Side-chain replacements in a nanobody directed at a YbaB/EbfC family protein

The target is a member of the YbaB/EbfC family of DNA-binding proteins from Amycolatopsis. The site comprises an exposed β-strand, the face of a neighbouring helix and the loops around them. The binder is a 124-residue nanobody, numbered sequentially along its chain. Binding was never measured, and all structures and outcomes here are computed predictions.

Target sequence: MAAEPDLRTSVPRRSTVQVSHSSHDGAISVVVSLDGQVRDLQLADTVSSRPAAQLAKDILECIHSAQALFDPGPATR

Starting nanobody: EVQLVESGGGLVQPGGSLTLSCAASGFTLSTYPMAWYRQAPGKKRELVAGIFSENLLAYMDSVKGRFTISRDNAKNSVYLQMNSLRAEDTAVYYCATFDGRNIRAILNQNADLWGQGTLVTVSS

In the starting model, binder residues N55, L57 and Y59 of CDR2 and D61 of the framework form main-chain hydrogen bonds with target S22, S20, Q18 and T16, respectively. Binder F52, L56 and the CDR3 residue I103 gather around L69 on the target helix. Each trial is compared with the parent sequence, meaning the best design up to that point.

In trial 1, introducing I103L into the binder is predicted to have little effect on binding. Leucine, like isoleucine, lies against target L69 and F70 and keeps the main-chain bond to L69, so the isomers appear interchangeable here. The parent sequence is retained.

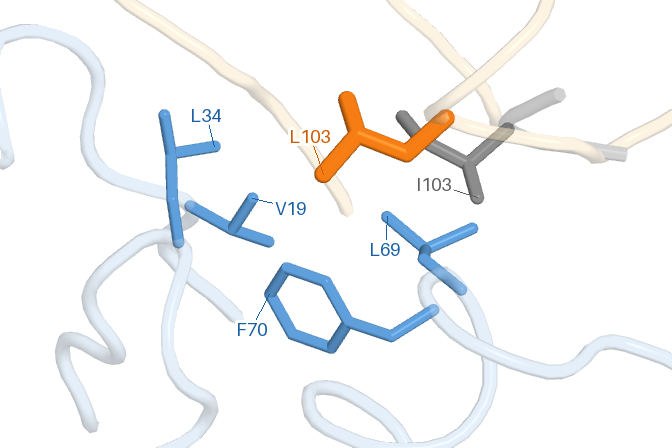
I103L near target L34, L69 and F70, with the old side chain in gray, the new one in orange and target residues in blue. These views use one predicted model apiece and draw its polar contacts as dashes; only those that persist from model to model count as bonds in the text.

For trial 2, the model suggests that N55S with Y59L leaves affinity about where it was. Serine preserves the contacts with target H21 and S22, and leucine the bond to target Q18. These hydrogen bonds use the binder's backbone, which probably explains the tolerance. Neither replacement is kept.

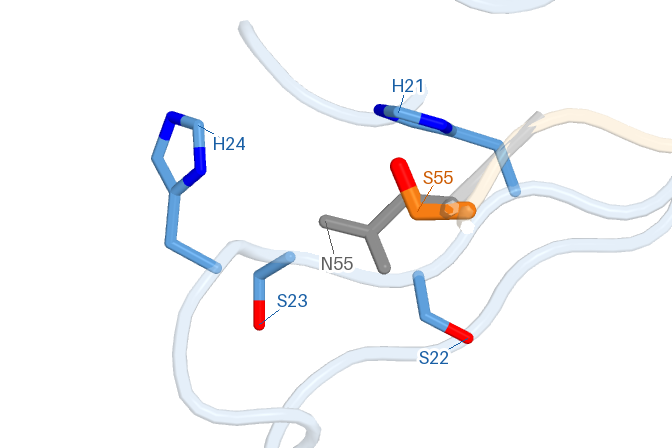
N55S beside target H21, S22, S23 and H24.

In trial 3, the complex bearing R104W is predicted to be tighter than that of the parent sequence. The CDR3 arginine only grazes target P72, whereas tryptophan rests against target F70 and hydrogen-bonds to its backbone. An indole can both cover a nonpolar surface and donate a hydrogen bond, which seems to outweigh a bond lost between binder D61 and target T16. R104W is carried forward.

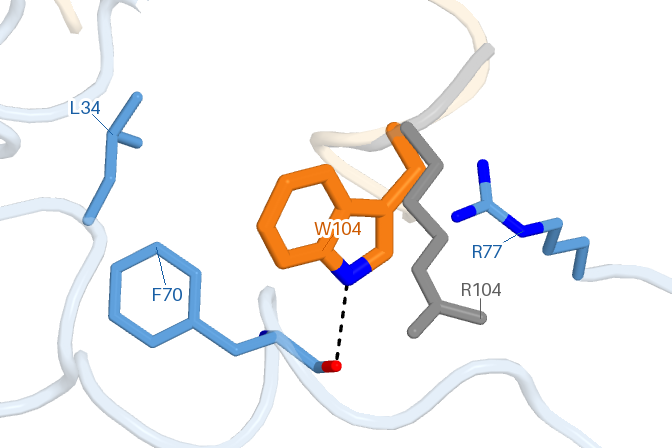
R104W with target L34, F70 and R77, the old binder superimposed on the new pose.

Introducing N102M in trial 4 is expected to impair binding. Asparagine at this CDR3 position skims target L69, D71, P72 and T76, while methionine settles against L69. Added nonpolar contact is thus not enough, perhaps because this partly exposed position suits a short polar residue. The replacement is discarded.

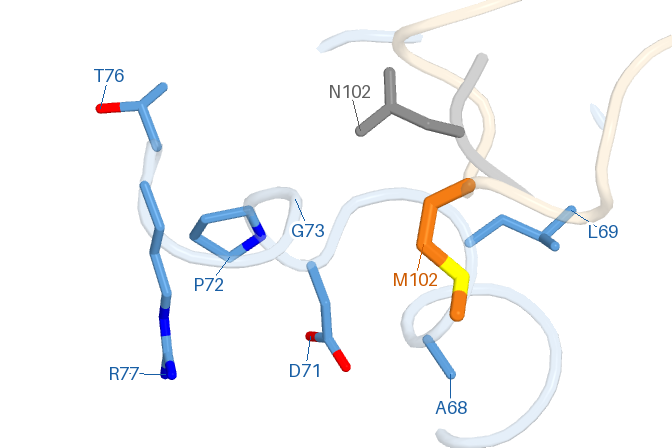
N102M among target L69, D71, P72 and T76.

The model suggests that N108S, in trial 5, leaves affinity essentially unchanged. Neither asparagine nor serine makes a lasting contact with the target from this part of CDR3, and the parent sequence stands.

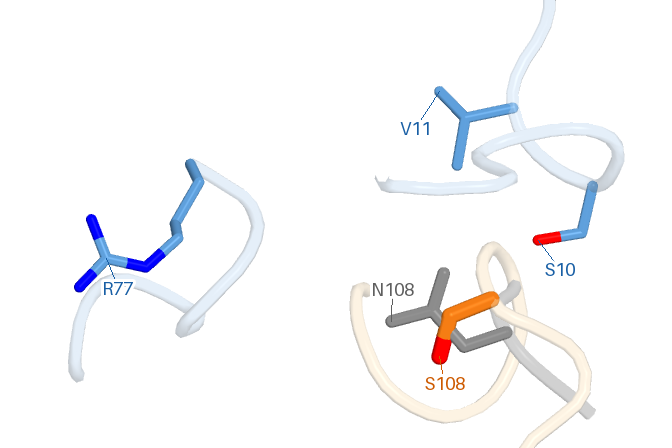
N108S with target S10, V11 and R77.

With N55G and L56I together in trial 6, the modelled complex is looser than that of the parent sequence. Glycine keeps the main-chain bond to target S22 but loses the packing on that residue and the bond to target H21. Isoleucine touches target H21 and L69, as leucine does. The lost contacts point toward glycine, although neither replacement is tested alone, and both are dropped.

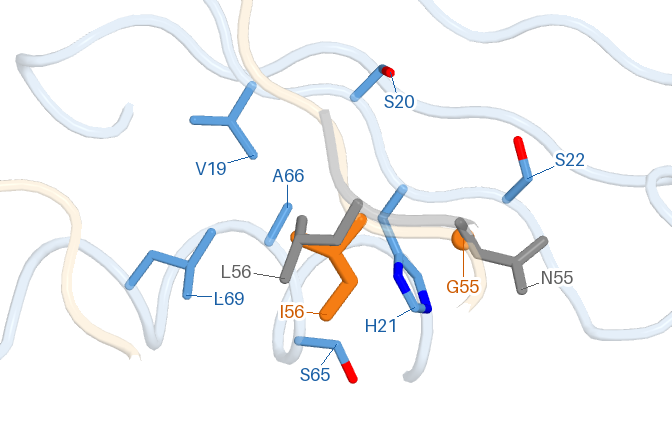
N55G and L56I facing target H21, S22, A66 and L69.

In trial 7, introducing L107V is predicted to improve binding. Both residues contact target L34 from CDR3, but with valine present, binder W104 also reaches L34. The shorter side chain may make room for the indole. L107V joins the parent sequence.

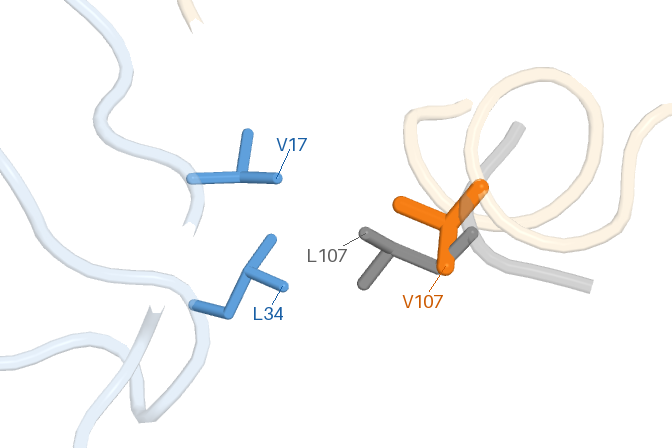
L107V next to target V17 and L34.

For trial 8, the model suggests that W104D leaves affinity far lower than before. Tryptophan covers target L34 and F70 and bonds to the F70 backbone, whereas aspartate holds no stable contact. A short carboxylate is presumably a poor match for this hydrophobic patch, and a new contact between binder A58 and target V19 does not compensate. Tryptophan stays.

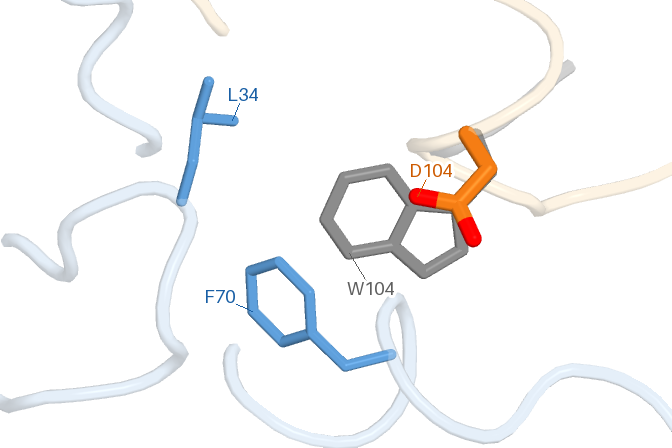
W104D opposite target L34 and F70.

The complex bearing L56P, in trial 9, is computed to be looser than that of the parent sequence. Proline still meets target H21 and L69 but no longer reaches A66. The main-chain bond from binder N55 to target S22 disappears, as does a bond from binder K64 to target Q18, suggesting that the rigid ring disturbs the strand pairing. Although binder K44 gains contact with target R8, T9 and S10, the replacement is not kept.

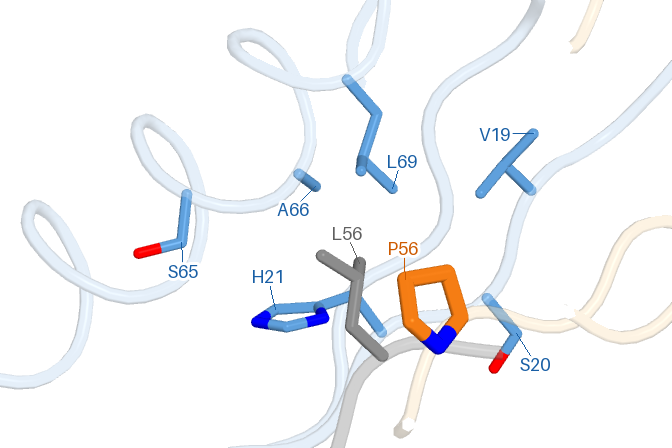
L56P with target S20, H21, A66 and L69.

When introduced in trial 10, N102D improves predicted binding. Asparagine in the parent sequence bonds to the backbone of target D71, while aspartate has no persistent partner, so the local contacts do not explain the gain. Elsewhere, binder K44 comes to lie against target T9 and S10, and binder R45 pairs its backbone with that of S10, though the link to the replacement is unclear. N102D is carried forward.

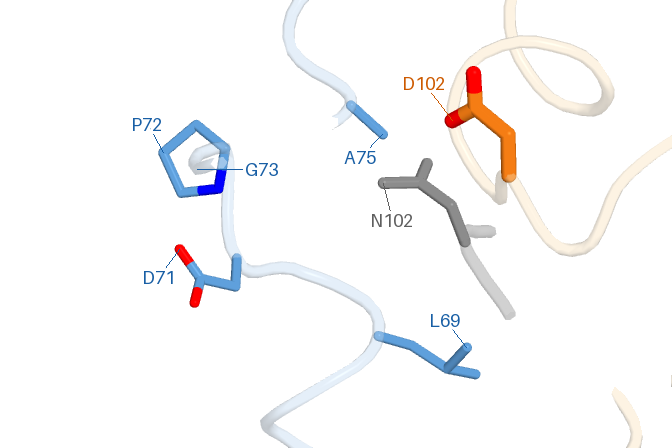
N102D near target L69, D71 and P72.

In trial 11, the model suggests that A58Y leaves affinity much lower than before. Alanine sits within the paired stretch of CDR2, lightly brushing target V17, Q18 and V19. The tyrosine variant cannot be placed reliably on the target, so its contacts are unknown, but a bulky ring may keep the strands apart. Alanine is retained.

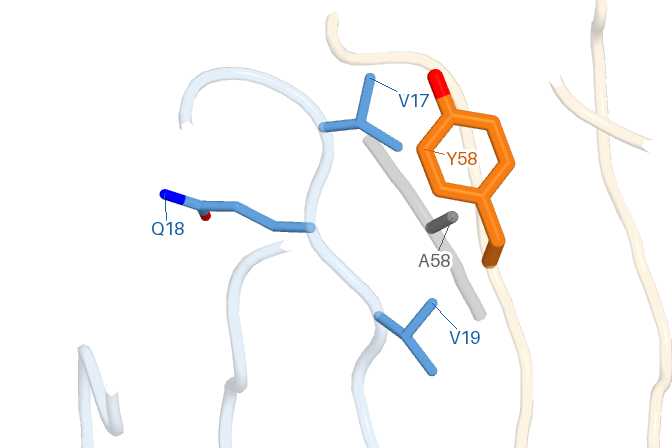
A58Y alongside target V17, Q18 and V19.

The complex bearing W104E, in trial 12, is predicted to be far looser than that of the parent sequence. Tryptophan now lies against target R14, L34 and F70, and glutamate sustains none of these contacts. As with aspartate, the likely cause is the loss of a broad nonpolar surface, and the replacement is rejected.

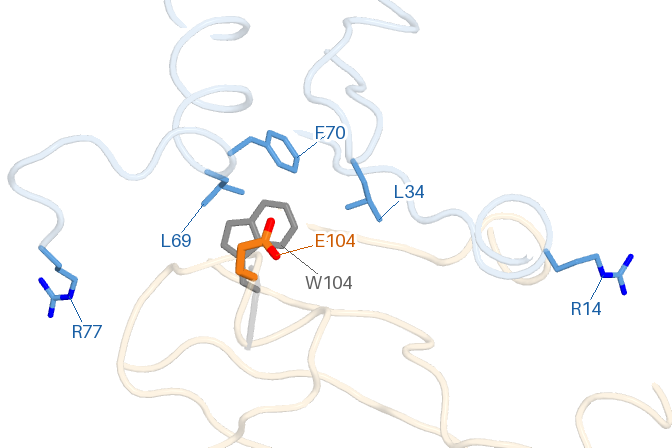
W104E with target R14, L34 and F70.

Introducing A58K in trial 13 is expected to impair binding severely. In place of alanine's glancing contact with target V17, Q18 and V19, lysine yields no dependable arrangement of the complex. Since an aromatic residue and a flexible charged one fare alike, size is the probable constraint. The parent sequence is unchanged.

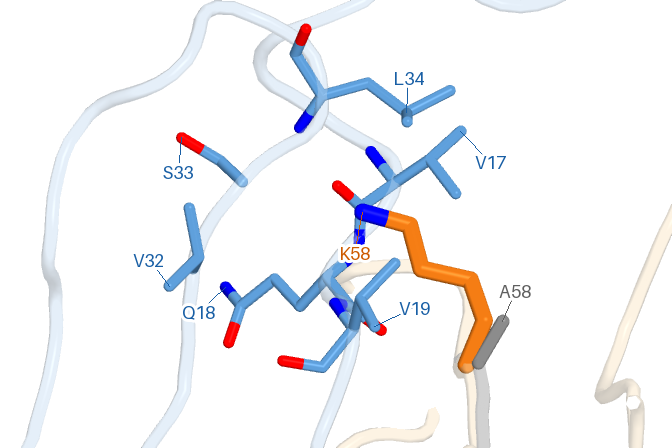
A58K near target V17, Q18, V19 and L34, the variant superimposed on the earlier design's pose.

For trial 14, the model suggests that L57I with Y59M leaves affinity roughly where it was. The main-chain bonds to target S20 and Q18 both persist, consistent with these positions acting mainly through their backbone. Neither replacement is adopted.

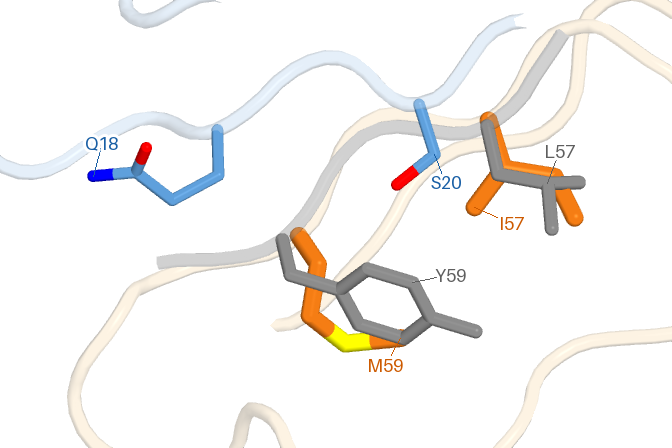
L57I and Y59M beside target Q18 and S20.

In trial 15, the modelled complex bearing Q109T is looser than that of the parent sequence. Glutamine in CDR3 touches target T9 and hydrogen-bonds to the backbone of target S10. Threonine keeps only the T9 contact, probably because it is too short to make the bond. Glutamine stays.

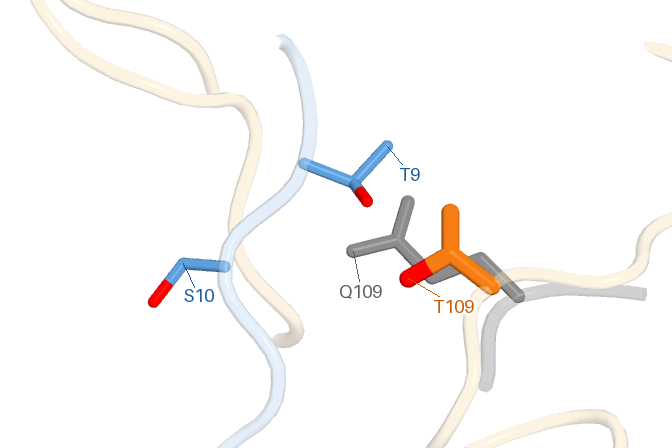
Q109T next to target T9 and S10.

Introducing Y59W in trial 16 has no appreciable effect on predicted binding. Tryptophan keeps the main-chain bond to target Q18 and adds packing against target Q18, S20 and V31, while binder D102 gains contact with target P72. The contacts do not explain why this brings no benefit, and the replacement is set aside.

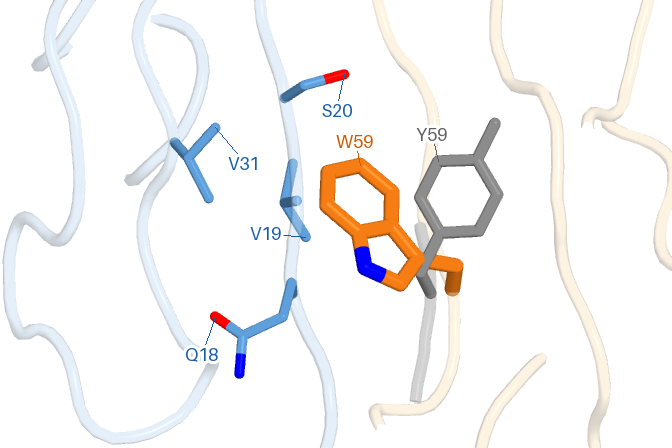
Y59W with target Q18, S20 and V31.

In trial 17, the model suggests that L56M with Y59A leaves affinity higher than before. Leucine in the parent sequence contacts target H21 and L69, and methionine also reaches target A66, as leucine does in some earlier models. Alanine preserves the main-chain bond to target Q18, and binder K64 gains a hydrogen bond to target S20. Flexible methionine may fit the helix better, or removing the tyrosine ring may give the lysine room, but the contributions cannot be separated. Both replacements are kept.

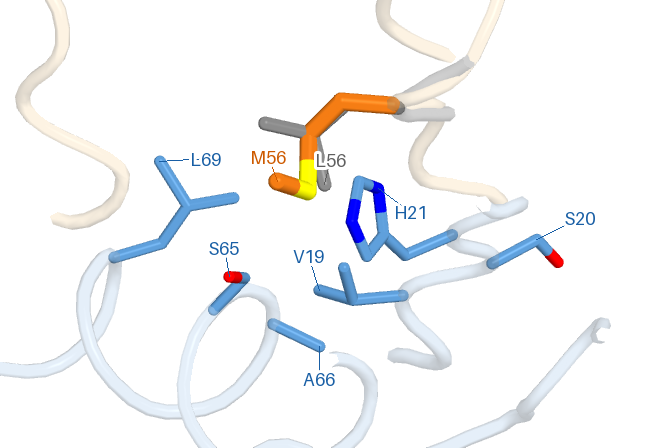
L56M facing target H21, A66 and L69.

The best design overall carries L56M, Y59A, N102D, R104W and L107V. It is predicted to bind far better than the starting nanobody, with moderate confidence in the modelled interface.

Final nanobody: EVQLVESGGGLVQPGGSLTLSCAASGFTLSTYPMAWYRQAPGKKRELVAGIFSENMLAAMDSVKGRFTISRDNAKNSVYLQMNSLRAEDTAVYYCATFDGRDIWAIVNQNADLWGQGTLVTVSS

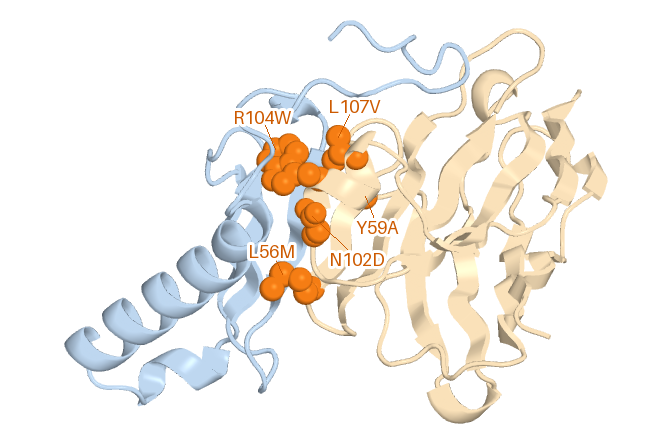
The whole final complex, with the target in pale blue, the binder in pale orange and side chains that differ from the start as orange spheres.

The predictions favor a binder that pairs its backbone with target T16 to S22 through positions 55, 57, 59 and 61. Position 59 accepts varied side chains, and 55 and 57 tolerate serine and isoleucine, respectively, but position 58 appears to need a residue as small as alanine. At binder position 56, leucine or methionine suits the surface formed by target H21, A66 and L69. Proline there is disfavored, as is glycine at 55 combined with isoleucine at 56.

In CDR3, the predictions favor hydrophobic cover for target L34, L69 and F70, with isoleucine or leucine at 103, tryptophan at 104 and the compact valine nearby at 107. They prefer aspartate at 102 and glutamine at 109, the latter joining binder K44 and R45 along the target's N-terminal loop. Methionine at 102 and threonine at 109 are best avoided, and the largest predicted losses come from acidic residues at 104 and large side chains at 58.